# Fitting an antibody to a SUF Fe-S cluster assembly protein

How can an antibody grip a surface where charged side chains sit beside hydrophobic ones? Burying a charge costs it its water, while covering nonpolar groups pays only if the shapes match. The target posing this problem is a SUF system Fe-S cluster assembly protein from Gammaproteobacteria. All structures and binding outcomes here are computed, and none is measured.

Target: MSRLVEVVKSLLPGQGKRRAPSRDQLIEALRTVHDPEIPVNIYDLGLIYRLEVDDQGRVEIDMTLTAPACPVAGTLPHEVGRVIDAVPGVEDAVIHLVWSPPWSKERMSEEAQMKLGLL

Starting antibody Fv: VH: EVQLVQSGAEVKKPGESLKISCKGSGYTFTDHGIGWVRQMPGKGLEWMGVIYPGDSETRYSPSFQGQVTISADKSISTAYLQWSSLKASDTAMYYCARLSGRPGVYRYDNSLDVWGKGTTVTVSS VL: QSVLTQPPSASGTPGQRVTISCSGSSSNIGYDAVYWYQQLPGTAPKLFIYRNRKRPSGVPDRFSGSKSGTSASLAISGLRSEDEADYYCAAWDFSTENAVFGTGTKVTVL

Predicted starting complex, target first:
Amino acid sequence: MSRLVEVVKSLLPGQGKRRAPSRDQLIEALRTVHDPEIPVNIYDLGLIYRLEVDDQGRVEIDMTLTAPACPVAGTLPHEVGRVIDAVPGVEDAVIHLVWSPPWSKERMSEEAQMKLGLL
Amino acid sequence: EVQLVQSGAEVKKPGESLKISCKGSGYTFTDHGIGWVRQMPGKGLEWMGVIYPGDSETRYSPSFQGQVTISADKSISTAYLQWSSLKASDTAMYYCARLSGRPGVYRYDNSLDVWGKGTTVTVSS
Amino acid sequence: QSVLTQPPSASGTPGQRVTISCSGSSSNIGYDAVYWYQQLPGTAPKLFIYRNRKRPSGVPDRFSGSKSGTSASLAISGLRSEDEADYYCAAWDFSTENAVFGTGTKVTVL
């Protein structure tokens, strides 16, 4: 019996615990957040360096910005946290703003680079 | 145990200067902001501003900009609130509190998770 | 300065449910998480609810929070005499980059 099955059994009947979100649900949420200067969502822009979620719904994200002097340095990570917290099954979300390695255009998805005419 | 220890009560006259303190312990002082909150007698809580001791960045509520100075000395894990010239209307309880959010770490949580016991300031002639 | 609006008082008898409203704007509650603080007479405030509905360790589960649009609510079920206190909502206001508190609600246990 897996540990997940034991947890589910302890919550039945009439007691439902939300399932932890899938990685794909978190990615779709991140795709709703856009950079104010580059018309690409932050996930496809390559601003997300690490995305982890555990079976308790605790999410950890390492993200960066396109430049250290970006005027949204205080607001974009906060918006990420708000969007992730709204995903069903998220218990907690921690967003780390990191500057190493520095972001570059090569971190964008190939599709995004093609749309912007960089390939 | 995370604690904020505030300096003792103050009785002052109008026109005098004052600097009150808030010492943090049980955590890395430079990892968190310290906010200041005023509570006038019989009134609610008012946000005054915040300092992030790691880089000394300060942010004042518009109502308190130019009225007080918020500072910190990270070598002794202490934040300060000071007046250059007290008024009778400065009579209040002053709390310091720690912000749960860290510089460079965002949790969608900017709560005041640890509070000092407060410093009573009485300004009267 | 912006303030979040709360009713000045609320009351109930032991065992009842009491709710406290908190009204803000798109720049605070409509943008950010809501927090609730309990202040017992003569003491410092204590965090009771964060991220709209989460309770810190040690806060009874009879306290619950919710948020909708630019408004929030704190509910106290199974009201007890020790719940008699002032309750403040709070949020971060992105337009000023500062916290904003509610006007406070005195809860009385009859």
């Amino acid at each position: 019996m897996s540990r997940l099955v034991e947890v589910v059994k302890s919550l039945l009947p009439g007691q439902g615990k939300r399932r932890a979100p899938s990685r794909d649900q978190l990615i779709e949420a991140l795709r709703t957040v856009h950079d104010p200067e580059i018309p690409v969502n932050i996930y496809d822009l390559g601003l997300i360096y690490r995305l982890e979620v555990d079976d308790q719904g605790r999410v950890e994200i390492d993200m960066t910005l396109t430049a250290p002097a970006c005027p949204v340095a205080g607001t974009l990570p906060h918006e990420v946290g708000r969007v992730i917290d709204a995903v069903p099954g998220v218990e907690d979300a921690v967003i780390h703003l990191v500057w190493s390695p520095p972001w570059s255009k090569e971190r964008m998805s190939e599709e995004a680079q093609m749309k912007l005419g960089l390939l | 145990e995370v604690q904020l220890v505030q300096s003792g009560a103050e009785v002052k006259k109008p026109g005098e200067s004052l600097k009150i303190s808030c010492k943090g312990s049980g955590y890395t002082f430079t990892d968190h902001g310290i906010g200041w909150v005023r509570q006038m007698p019989g009134k609610g809580l008012e946000w005054m501003g915040v300092i992030y001791p790691g880089d000394s960045e300060t942010r004042y509520s518009p109502s308190f900009q130019g009225q007080v100075t918020i500072s910190a000395d990270k070598s002794i894990s202490t934040a300060y609130l000071q007046w250059s010239s007290l008024k009778a209307s400065d009579t209040a309880m002053y709390y310091c509190a720690r912000l749960s959010g860290r510089p460079g770490v965002y949790r969608y949580d900017n709560s005041l998770d640890v509070w000092g016991k407060g410093t009573t300031v009485t300004v009267s002639s | 300065q912006s303030v979040l609006t709360q009713p000045p008082s609320a009351s109930g008898t032991p065992g009842q449910r009491v709710t406290i409203s908190c009204s803000g704007s798109s720049s605070n509650i409509g943008y950010d998480a809501v927090y609730w603080y309990q202040q017992l007479p003569g003491t410092a405030p204590k965090l009771f609810i964060y991220r709209n509905r989460k309770r810190p360790s040690g806060v009874p589960d009879r306290f619950s929070g919710s948020k909708s649009g630019t408004s929030a609510s704190l509910a106290i079920s199974g009201l007890r005499s020790e719940d008699e206190a002032d309750y403040y909502c709070a949020a971060w206001d992105f337009s000023t980059e500062n916290a904003v508190f509610g006007t406070g609600t005195k809860v009385t246990v009859l």

H: and L: mark the antibody's heavy and light chains, and target residues have no prefix. Numbering is sequential along each chain. Each step mutates the incumbent, the best design so far.

## 1. H:P103I

What happens when H:P103I replaces a proline in CDR-H3?

The design is more likely to bind, by the model, and becomes the incumbent. The starting antibody has no reliable placement on the target, whereas this one settles into position. H:I103 makes no lasting contact, so contacts do not explain the gain. Removing proline's backbone constraint may let the loop take a more suitable shape.

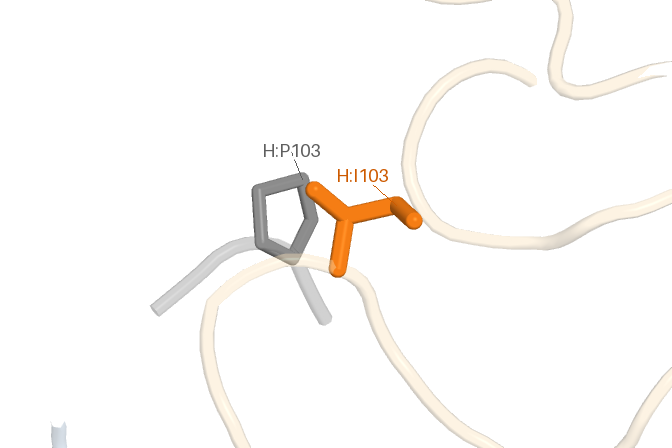
H:P103I, old side chain gray and new orange, with no target residue (blue in other close-ups) near enough to draw. Each close-up shows one of several predicted models, with close polar atoms joined by dashes; the text goes by what most predictions agree on, which may be fewer bonds.

## 2. H:R107Y + L:R53K

How does the antibody fare with H:R107Y + L:R53K, in CDR-H3 and CDR-L2?

Predicted binding becomes far less likely. In the incumbent, H:R107 forms a salt bridge with D92, and L:R53 lies near the similarly charged R18. The variant cannot be placed reliably. Lysine keeps its position positive while tyrosine does not, so the lost bridge is the likelier cause, though neither mutation is tested alone.

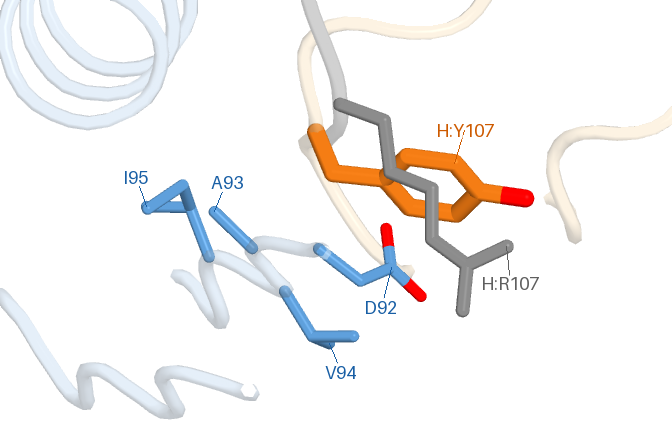
H:R107Y beside target D92, A93, V94 and I95.

## 3. H:Y108W

What follows from enlarging a CDR-H3 ring with H:Y108W?

The model finds this variant far less likely to bind. H:Y108 rests against G81, R82 and D85 on the target's helix, and with tryptophan no dependable complex emerges. The space over G81, which lacks a side chain, may fit one ring better than two fused rings.

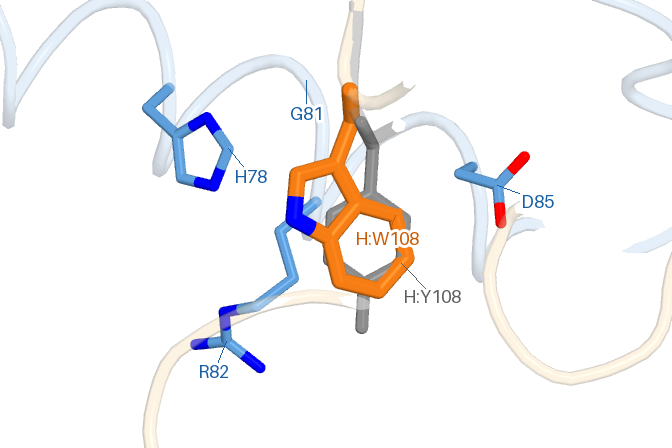
H:Y108W with target H78, G81, R82 and D85.

## 4. L:Y31G

Suppose L:Y31G removes a CDR-L1 side chain: what results?

Binding is much less likely, by the model. L:Y31 hydrogen-bonds to E79 and lies against R82. Glycine can do neither and may also loosen the loop, which could explain why the antibody's placement becomes uncertain.

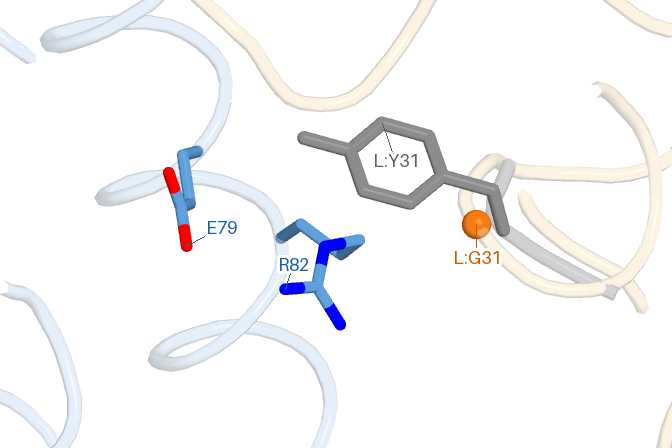
L:Y31G near target E79 and R82.

## 5. H:Y106F + H:Y108H

What do two ring substitutions in CDR-H3, H:Y106F + H:Y108H, do?

They make the design less likely to bind in the prediction. H:Y106 touches P77 and L97 and pairs its backbone with that of I95, while H:Y108 covers the helix. The variant has no clear binding geometry. Either the missing hydroxyl or histidine's smaller, more polar ring could be responsible.

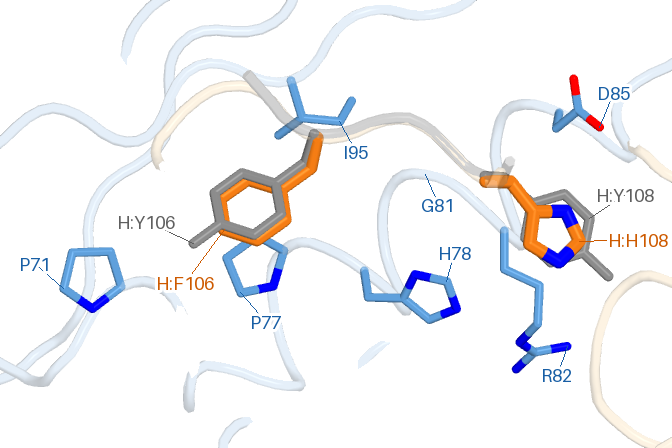
H:Y106F + H:Y108H among target P71, P77, G81, R82, D85 and I95.

## 6. L:Y31F

Where does L:Y31F, which removes only a hydroxyl, leave the design?

It is far less likely to bind, the model says, and has no settled placement. Phenylalanine could still lean on R82 but cannot hydrogen-bond to E79. Together with step 4, this suggests that the incumbent needs the whole tyrosine.

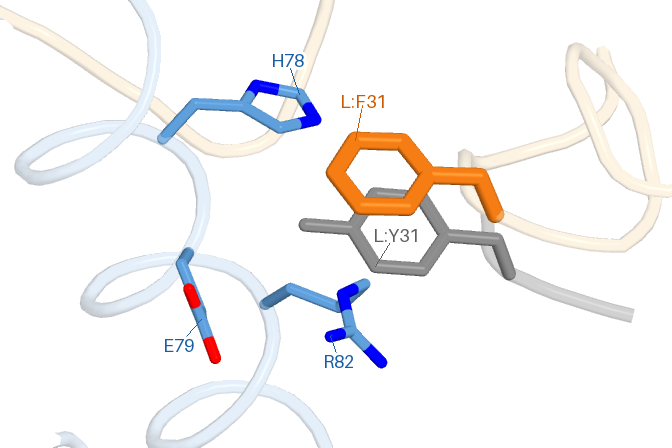
L:Y31F alongside target H78, E79 and R82.

## 7. L:D32N

What is the effect of neutralizing a CDR-L1 charge with L:D32N?

The computed likelihood of binding falls sharply. L:D32 hydrogen-bonds to H78, and the asparagine variant yields no trustworthy complex. The two side chains are similar in size, so charge probably matters: a carboxylate accepts a hydrogen bond from histidine more strongly than an amide does.

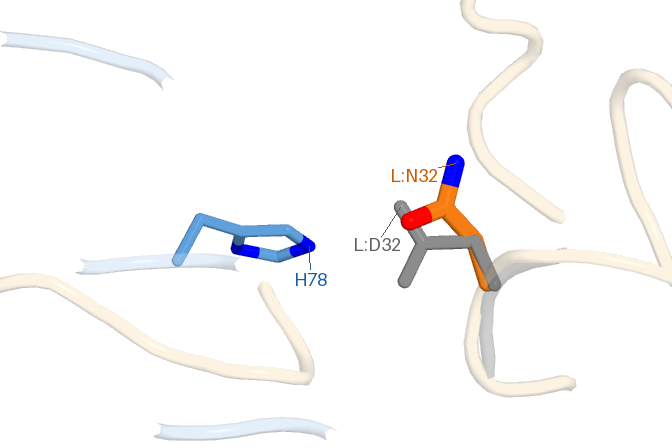
L:D32N by target H78, with the variant laid onto the earlier design's pose.

## 8. H:Y106E

How does H:Y106E, an acid for an aromatic in CDR-H3, turn out?

By the model, the antibody is far less likely to bind, and its position is unresolved. Tyrosine's neighbours P77 and L97 are nonpolar. Glutamate would presumably lose that packing and pay to bury a charge.

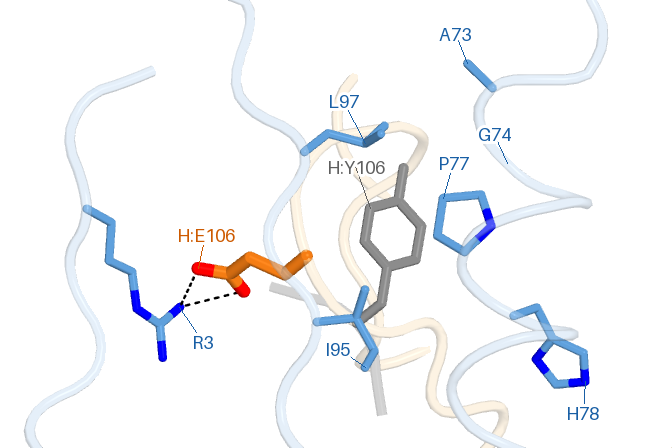
H:Y106E amid target residues including P77, H78, I95 and L97.

## 9. H:Y108V + L:Y31F

What comes of combining H:Y108V + L:Y31F?

Modelled binding is far less likely, with no convincing arrangement of the partners. Both tyrosines normally meet the helix, and valine may be too short to span G81, R82 and D85. However, L:Y31F already causes a large loss alone, so valine's share is unknown.

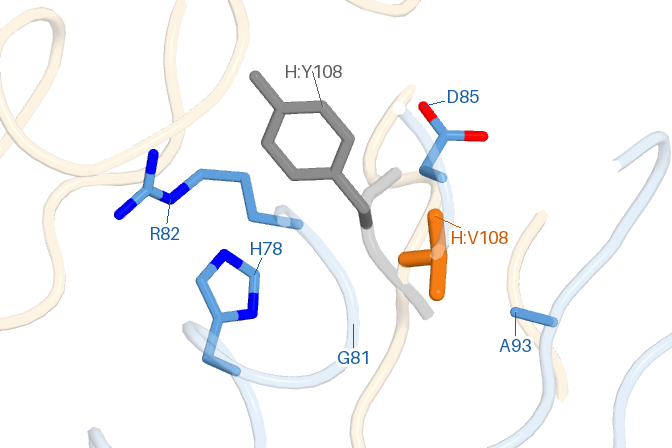
H:Y108V with target H78, G81, R82, D85 and A93.

## 10. H:Y106R + L:D32I

What if H:Y106R + L:D32I adds one charge and removes another?

The pair leaves the design far less likely to bind, by the model, and without a reliable placement. Arginine would bring charge to P77 and L97, while isoleucine cannot hydrogen-bond to H78. Both explanations agree with steps 7 and 8, but they cannot be separated here.

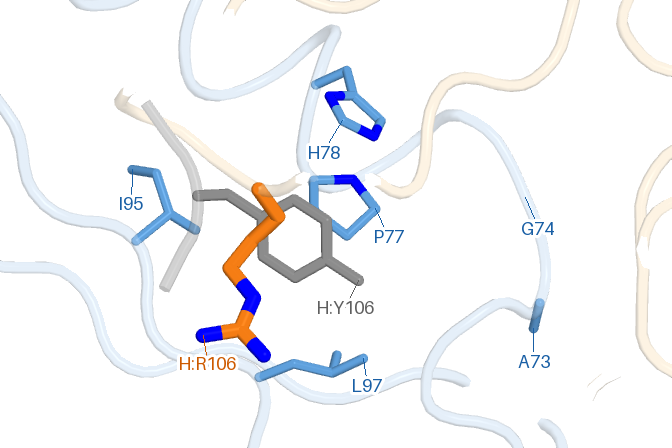
H:Y106R near target A73, G74, P77, H78, I95 and L97.

## 11. H:D55Y

What does H:D55Y, an aromatic for an acid in CDR-H2, produce?

This design is far more likely to bind, by the model, and takes over as incumbent with H:P103I retained. The aspartate has no consistent partner, whereas tyrosine lies against C70 and P71 in a target loop. H:Y52 and H:E57 now reach V72 as well, and H:I103 meets P71. The ring seems to complete a broader patch over this largely nonpolar loop.

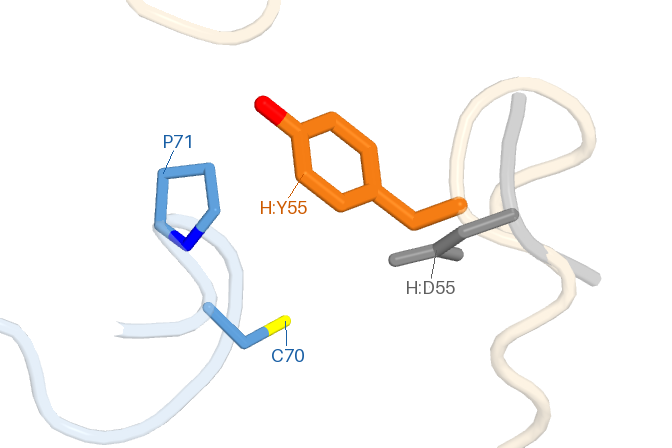
H:D55Y at target C70 and P71, with the old binder laid onto the new pose.

## 12. H:Y108L + L:R53L

How do two leucines, H:Y108L + L:R53L, affect this incumbent?

They make predicted binding far less likely. H:L108 keeps tyrosine's contacts with H78, R82 and D85 but loses G81, while H:Y106 gains packing against I95. Neither L:R53 nor L:L53 steadily touches the target. A branched side chain may cover the helix less well than a flat ring, although an indirect light-chain effect remains possible.

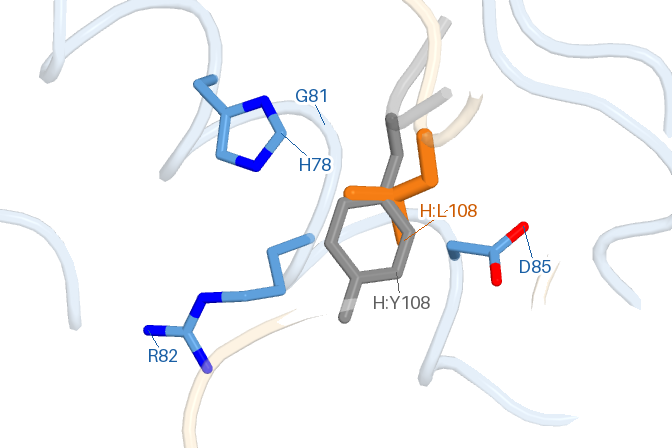
H:Y108L against target H78, G81, R82 and D85.

## 13. H:H32Y + H:D109Y

What happens with H:H32Y + H:D109Y, in CDR-H1 and CDR-H3?

The model rates binding more likely, and both mutations join the incumbent. Neither H:H32 nor H:Y32 holds a target contact. H:D109 only grazes H78, and H:Y109 only grazes D92. Meanwhile H:R107 loses its packing with V94, and H:Y108 with H78 and G81. These contacts do not explain the gain, and neither mutation can take sole credit.

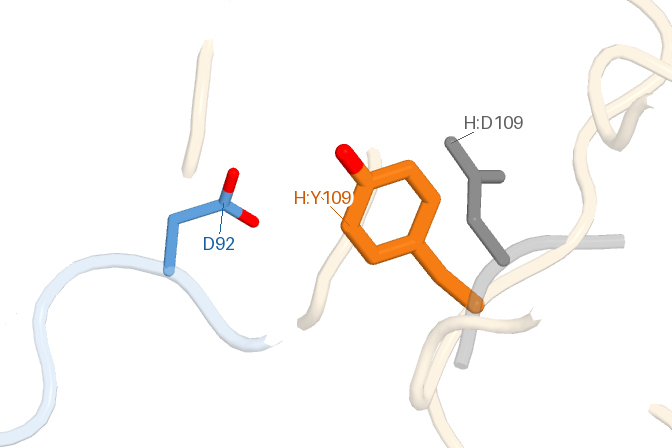
H:D109Y beside target D92.

## 14. H:Y55D

What does restoring the CDR-H2 aspartate with H:Y55D do in this background?

The design becomes far less likely to bind, by the model. H:Y55 covers C70, P71 and V72, and aspartate holds none of them. H:Y52 also loses V72, and H:E57 loses C70 and V72. This mirrors step 11 and supports the idea that the ring anchors its neighbours.

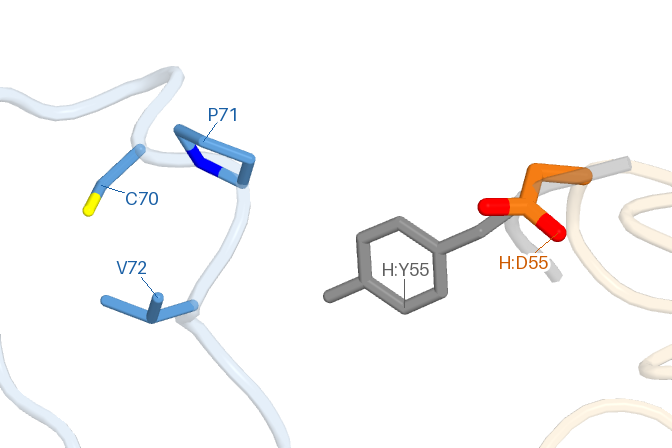
H:Y55D with target C70, P71 and V72.

## 15. H:G104S

What results when H:G104S adds a small side chain to CDR-H3?

The variant is about as likely to bind in the model, so the incumbent stays. Glycine and serine both make a backbone hydrogen bond with the backbone of L97, which probably explains the tolerance. H:E57 loses contact with C70 at no evident cost.

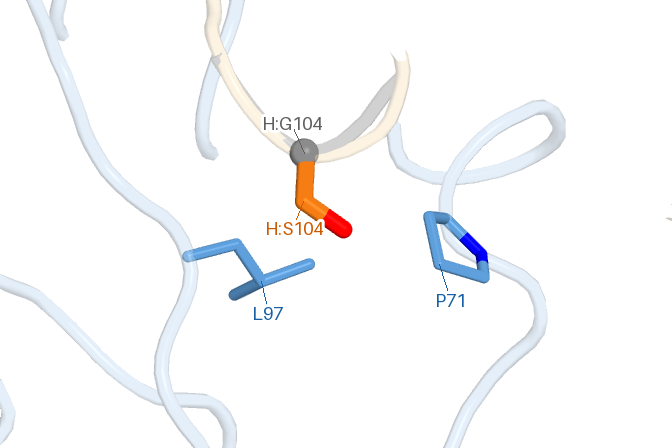
H:G104S near target P71 and L97.

## The resulting design

The best design carries H:H32Y + H:D55Y + H:P103I + H:D109Y. It is predicted to be far more likely to bind than the start, and its interface is modelled with confidence.

Final sequence: VH: EVQLVQSGAEVKKPGESLKISCKGSGYTFTDYGIGWVRQMPGKGLEWMGVIYPGYSETRYSPSFQGQVTISADKSISTAYLQWSSLKASDTAMYYCARLSGRIGVYRYYNSLDVWGKGTTVTVSS VL: QSVLTQPPSASGTPGQRVTISCSGSSSNIGYDAVYWYQQLPGTAPKLFIYRNRKRPSGVPDRFSGSKSGTSASLAISGLRSEDEADYYCAAWDFSTENAVFGTGTKVTVL

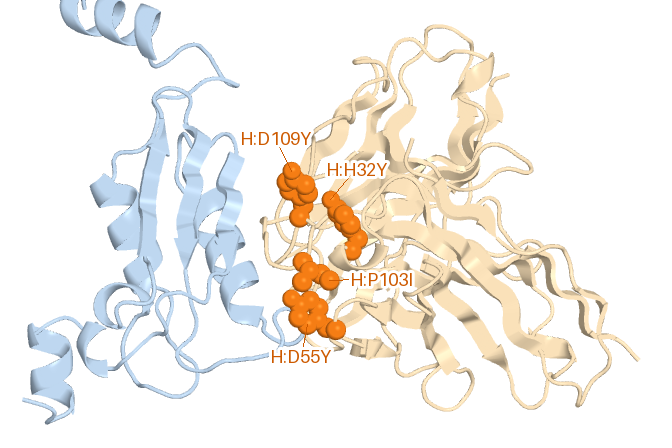
The final complex, target pale blue and binder pale orange, with side chains that differ from the start as orange spheres.

## What this target wants

At the C70–V72 loop, the predictions favor tyrosine over aspartate at H:55, supported by H:Y52, H:E57 and H:I103.

Along the strand, they favor backbone pairing from H:G104 to L97 and from H:Y106 to I95, with H:V105 against H96. Serine is tolerated at H:104. Tyrosine suits H:106, where it meets P77, I95 and L97 and hydrogen-bonds to the backbone of P71.

On the helix, they favor tyrosines at H:108 and L:31, both against R82, and aspartate at L:32 for H78. The L:Y31 hydrogen bond to E79 is absent from the final interface, so its importance there is uncertain.

The target's acids take positive partners: H:R107 for D92, L:R51 for D85 and L:K54 for E91, although the latter two pairings are untested by mutation.

The predictions argue against charge at H:106, tryptophan at H:108, trimming L:Y31 and neutralizing L:D32. Shrinking H:Y108 or removing the charge of H:R107 also looks unfavorable, though that evidence comes only from paired mutations.